# Recognition of a helical surface on PhoU by a minibinder

A surface that mixes hydrocarbon and charge poses a double problem: a partner must cover the nonpolar side chains while leaving the charged ones paired or solvated. The site on cyanobacterial PhoU, the phosphate-specific transport system accessory protein, presented such a mixture. All structures and outcomes described here were computed predictions, untested by experiment.

Target sequence: MTISYSLNESKQFKHRSRRLEQDLLLMGALVEQSFRLAHSSLFQREIGAAEQIPQIDRKIDRFYHQIEIECAELMAIVSPAAQDLRRLSAFMQMVRDLERIGDYAKDISEISLKLFPYPVAHPCLPAIEQMSHHARAMLEASLAALSNLDGTAGPTVHKLDDVVDRAYDEIYQTLASQRNLQGSVEPTILLALTIRHLERMADHATNIAYRVTFIVTGSRKLVKDKGNG

Starting binder: MDNLEKIIELVKEYYGGNVELLEKLIEAVEKSKDKSELIVELIKIFDEFPSHDMDNEINLMEAVVDYFEELKDEKR

The 76-residue binder engaged PhoU through helices 3 and 4, and every residue numbered above 100 belongs to the target. Each round altered the reference, meaning the best design up to that point.

## Round 1: I39→Y and E62→R

Binder I39, on helix 3, rested against target V185, T188 and I189, while E62, on helix 4, lay near the like-charged E186. With I39→Y and E62→R introduced, predicted affinity fell. No reliable binding mode emerged. Tyrosine may have been too bulky, although neither replacement was tested alone.

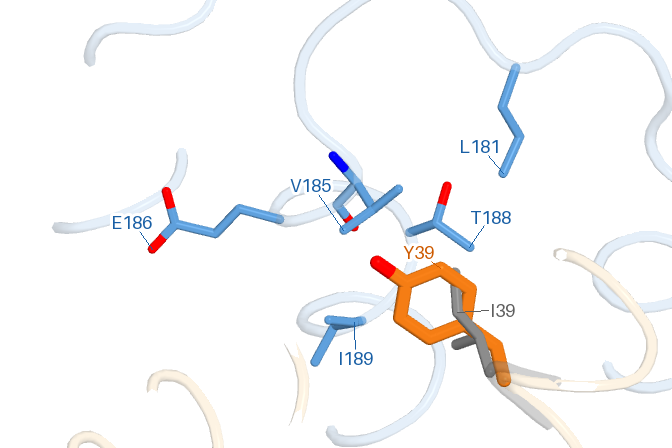
I39→Y laid onto the earlier pose near V185, T188 and I189, with the old side chain gray, the new one orange and target residues blue. In every panel, a dashed line is a polar contact in that particular model; a bond that most other predictions lack is treated as absent in the text.

## Round 2: D55→E

On helix 4, D55 formed a salt bridge with target K114. According to the prediction, the D55→E variant bound about as well as the reference. Conserving the charge may have sufficed, but the pose was too uncertain to confirm the bridge.

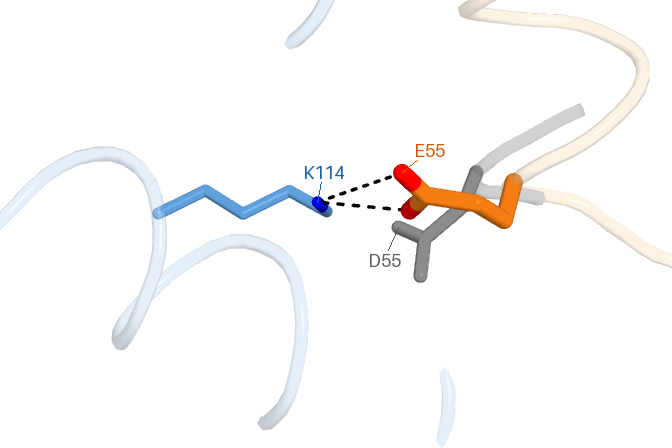
D55→E beside target K114.

## Round 3: I43→V and M54→W

I43 of helix 3 touched target A192 and L193, and M54 of helix 4 touched D107 and I111. The computed consequence of I43→V and M54→W was weakened binding. The variant could not be placed with confidence. Valine may have left a gap, or tryptophan may have crowded its neighbors.

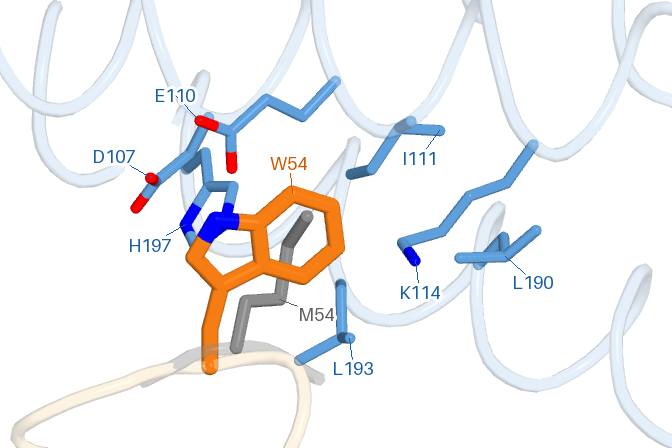
M54→W laid onto the earlier pose near target D107, I111 and L193.

## Round 4: S36→I and E37→A

In helix 3, S36 hydrogen-bonded to the backbone of target Q178, and E37 grazed A176. With S36→I and E37→A introduced, modelled affinity held steady. I36 lay against L175 and A176, A37 had no lasting partner, and I43 reached R196. This packing perhaps offset the loss of the hydrogen bond and of the I39–V185 and V40–A176 contacts.

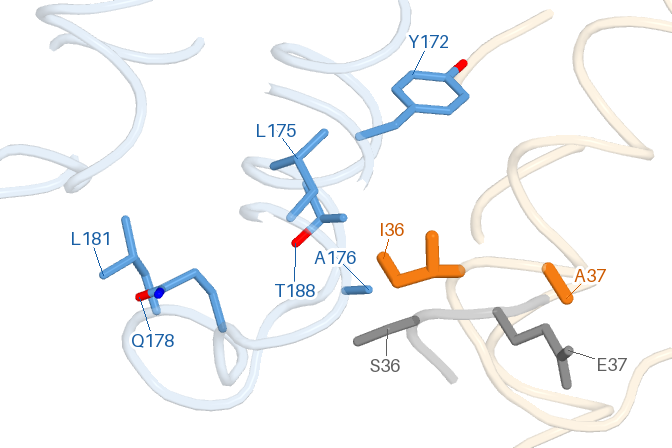
S36→I and E37→A near target L175, A176 and Q178.

## Round 5: D47→E and E57→K

D47 of helix 3 paired with target R196 and R200, while E57 of helix 4 brushed L193. The variant carrying D47→E and E57→K was predicted to bind much like the reference. The pose shifted, adding an M54–K114 contact and breaking I39–V185 and V40–A176. E47 kept both salt bridges, which may explain the tolerance.

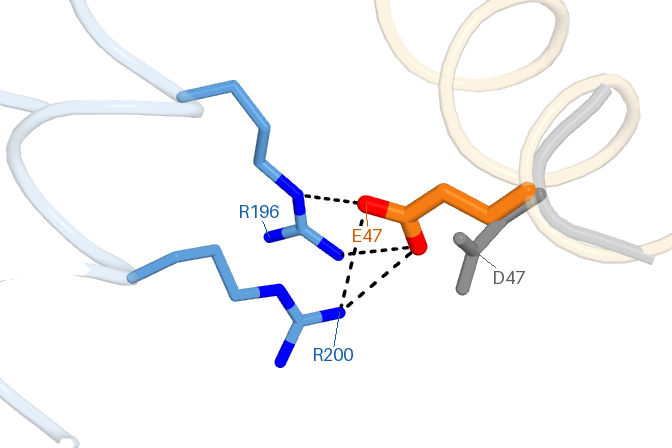
D47→E beside target R196 and R200, with the old binder laid onto the new pose.

## Round 6: K33→E

K33, in the loop before helix 3, had no persistent contact with PhoU. The predicted consequence of K33→E was greatly strengthened binding, and the variant succeeded the starting design as the reference. E33 also lacked a partner, but D34 now met target R179, V40 met L175, and I43 made a backbone hydrogen bond with R196. Reversing the charge plausibly eased the loop's approach to the cationic R179.

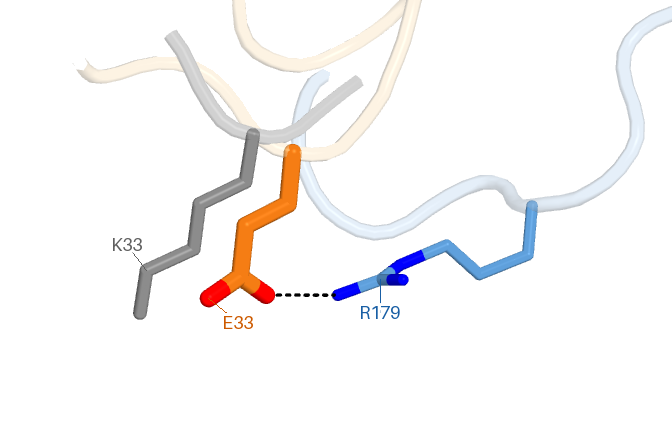
K33→E with target R179.

## Round 7: E33→A and E57→L

In the new reference, E33 had no steady partner, whereas E57 formed a salt bridge with target R196. With E33→A and E57→L introduced, computed affinity fell sharply, and no dependable pose remained. Losing the charge at position 33 may have undone the preceding gain, though the share due to L57 could not be separated.

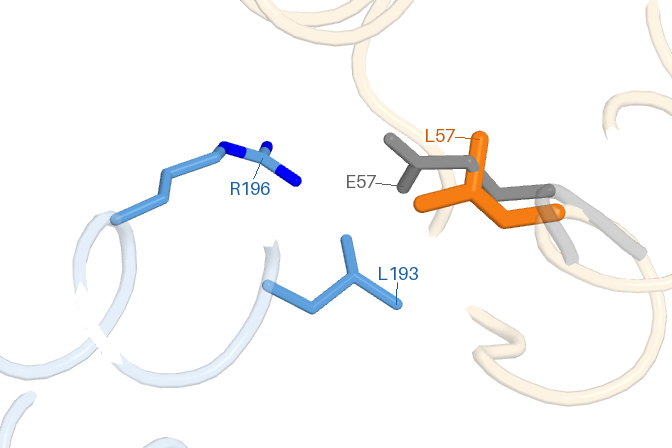
E57→L near target L193 and R196.

## Round 8: E57→R and I58→R

E57 paired with target R196, and its neighbor I58 nestled against K114, I189 and L193. According to the prediction, the variant with E57→R and I58→R bound far worse than the reference. Its placement was uncertain. Arginine at 58 probably forced charge into a nonpolar contact, and both arginines risked repulsion from K114 and R196.

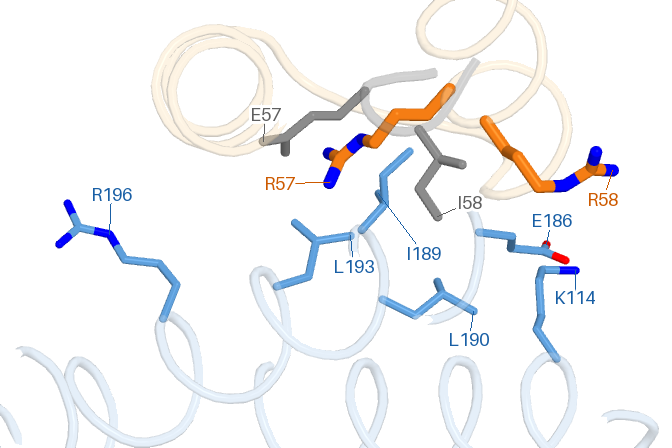
I58→R and E57→R among target K114, I189, L193 and R196.

## Round 9: F46→I and H52→M

F46 of helix 3 only skimmed target R196, and the loop residue H52 had no stable contact. The expected consequence of F46→I and H52→M was preserved binding. Neither new side chain engaged PhoU, and the backbone hydrogen bond between I43 and R196 disappeared. Both positions appeared peripheral.

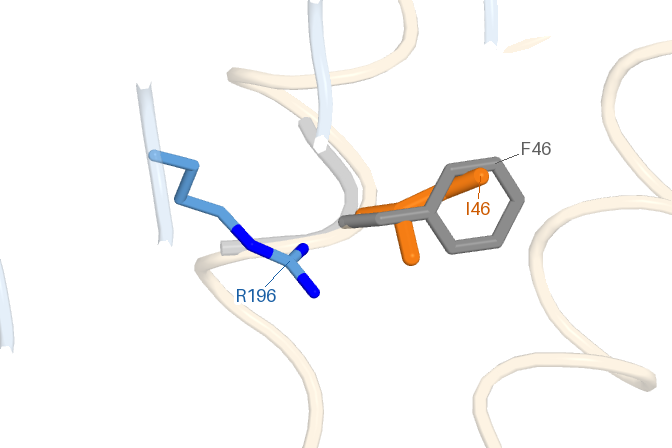
F46→I near target R196.

## Round 10: I39→N and E62→N

I39 sat against target V185, T188 and I189, and E62 still faced E186. With I39→N and E62→N introduced, predicted affinity dropped steeply. No trustworthy pose was found. A polar amide in the largely nonpolar niche of I39 was the likelier cause, though the pairing left this unproven.

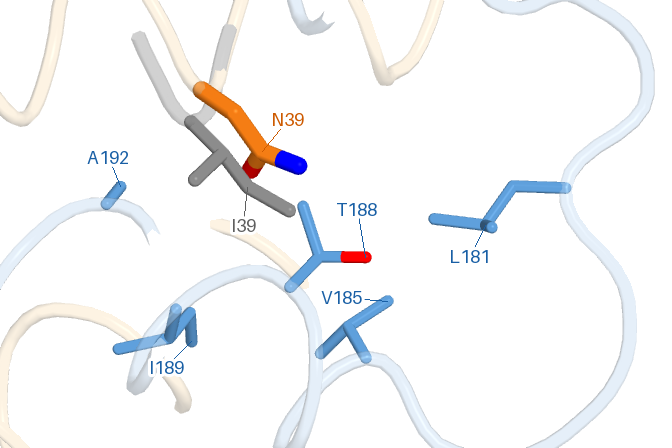
I39→N laid onto the earlier pose near target V185, T188 and I189.

## Round 11: K44→D and E62→I

K44 of helix 3 had no regular partner, while E62 remained close to target E186. The variant with K44→D and E62→I was predicted to bind better than the reference, and took its place. D44 packed against and hydrogen-bonded to Y172, while I62 lightly touched I189. E37 gained a salt bridge to R179 and V40 a backbone hydrogen bond with Y172, although M61 lost contact with L193. The new polar bonds, relief of repulsion at E186, or both could have been responsible.

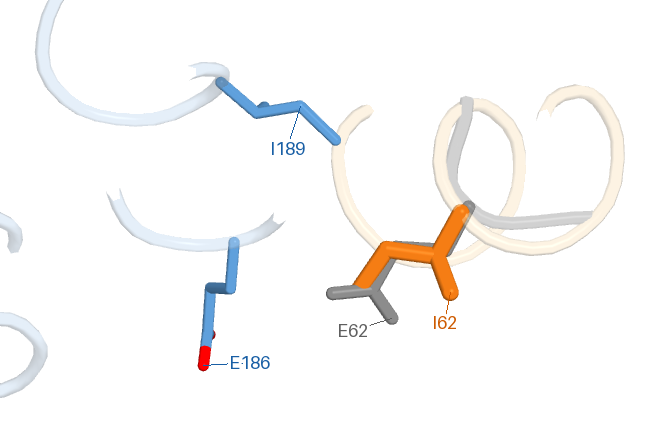
E62→I near target E186 and I189.

## Round 12: V40→M and I62→K

V40 of helix 3 contacted target Y172, L175 and A176, whereas I62 scarcely reached I189. The modelled consequence of V40→M and I62→K was strengthened binding, and both were carried forward. M40 kept valine's contacts and extended to A192, while K62 formed a salt bridge with E186. Fuller packing and complementary charge were both plausible contributors.

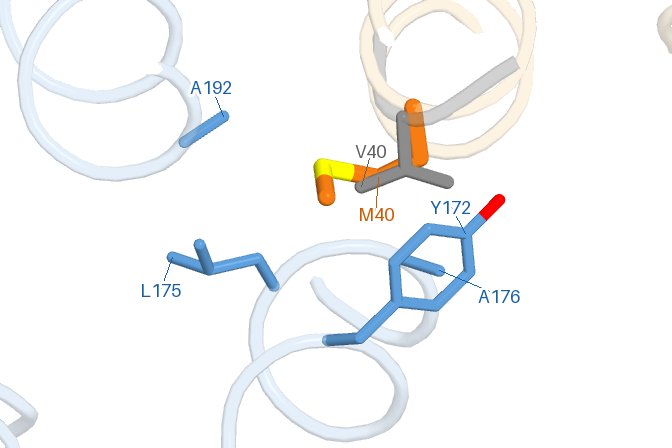
V40→M among target Y172, L175, A176 and A192.

## Round 13: E41→A and E57→Q

E41 of helix 3 grazed target Y172, and E57 bridged to R196. With E41→A and E57→Q introduced, predicted affinity was essentially unchanged. A41 still grazed Y172, and Q57 merely brushed L193. The lost salt bridge was apparently dispensable in this setting.

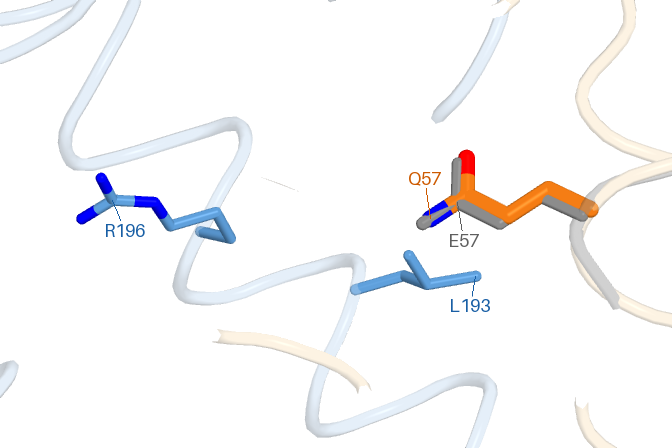
E57→Q near target L193 and R196.

## Round 14: I43→L and D55→E

I43 lay against target A192, L193 and R196, and D55 paired with K114. According to the prediction, the variant with I43→L and D55→E bound comparably to the reference. L43 kept those contacts and added Y172, while E55 retained the bridge. Conserving nonpolar volume and charge seemed sufficient.

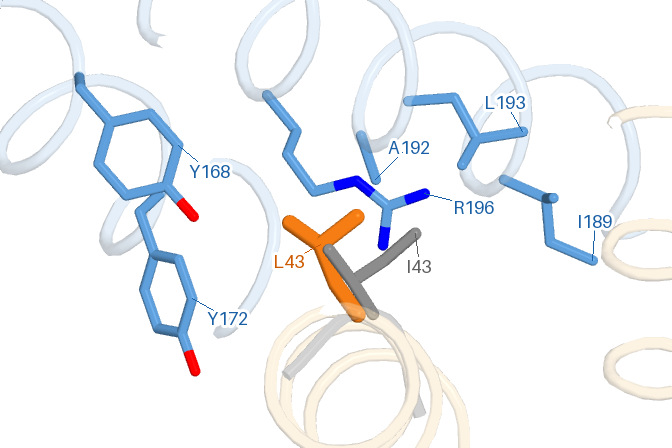
I43→L among target Y172, A192, L193 and R196.

## Round 15: E41→R and D47→S

E41 made glancing contact with target Y172, while D47 leaned on R196 and paired with R200. The computed consequence of E41→R and D47→S was preserved binding. R41 barely reached Y172, S47 only skimmed R196 and R200, and D34 and E37 lost their hold on R179. The contacts did not explain why these losses cost so little.

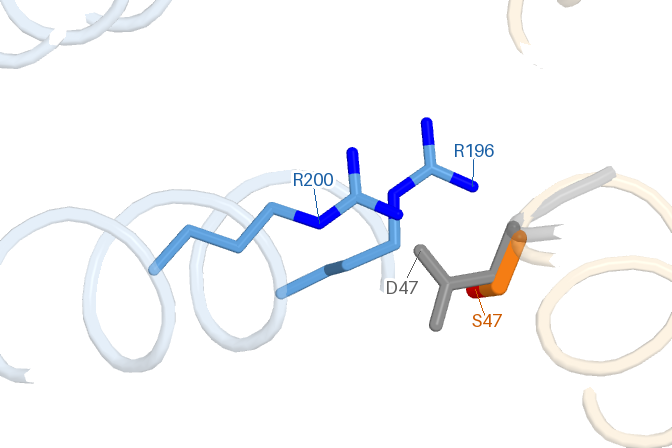
D47→S beside target R196 and R200.

## Round 16: N3→A

N3, on helix 1, made no sustained contact with PhoU. With N3→A introduced, expected affinity held steady. Alanine made none either, as suited a position remote from the interface.

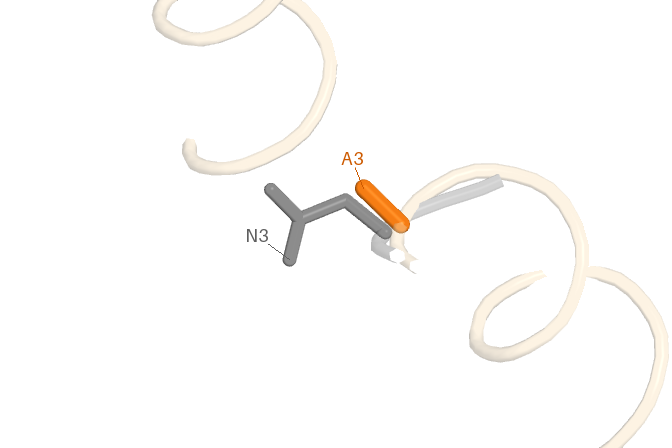
N3→A, with no target residue close enough to be drawn.

## What the site favored

The best design was the reference from round 12. It carried K33→E, V40→M, K44→D and E62→K, had a confidently modelled interface, and was predicted to bind far better than the start.

Final binder: MDNLEKIIELVKEYYGGNVELLEKLIEAVEKSEDKSELIMELIDIFDEFPSHDMDNEINLMKAVVDYFEELKDEKR

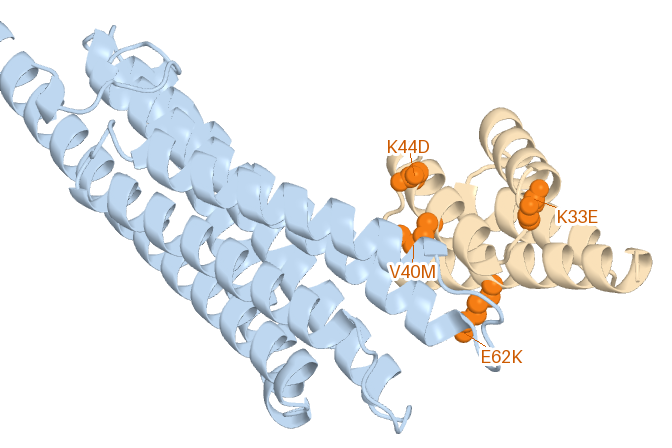
The final complex, with the target pale blue, the binder pale orange and side chains that differ from the start as orange spheres.

The predictions favored a nonpolar center, with binder I39 against target V185, T188 and I189, methionine at 40 spanning Y172 to A192, and isoleucine or leucine at 43 over A192 and L193. M54, I58, M61 and V65 extended this surface along helix 4.

Around it, they favored complementary polar groups: an acidic stretch of E33, D34 and E37 near target R179, a hydrogen-bond acceptor at 44 for Y172, and lysine at 62 opposite E186. Only the benefit of K33→E was isolated, and it arose without direct contact. Either acid served at 55 opposite K114, while the salt bridges from 47 and 57 could each be given up.

The changes to avoid, all inferred from paired replacements, were a bulky or polar residue at 39, a smaller 43 with a bulkier 54, arginines at 57 and 58, and the joint removal of the acids at 33 and 57.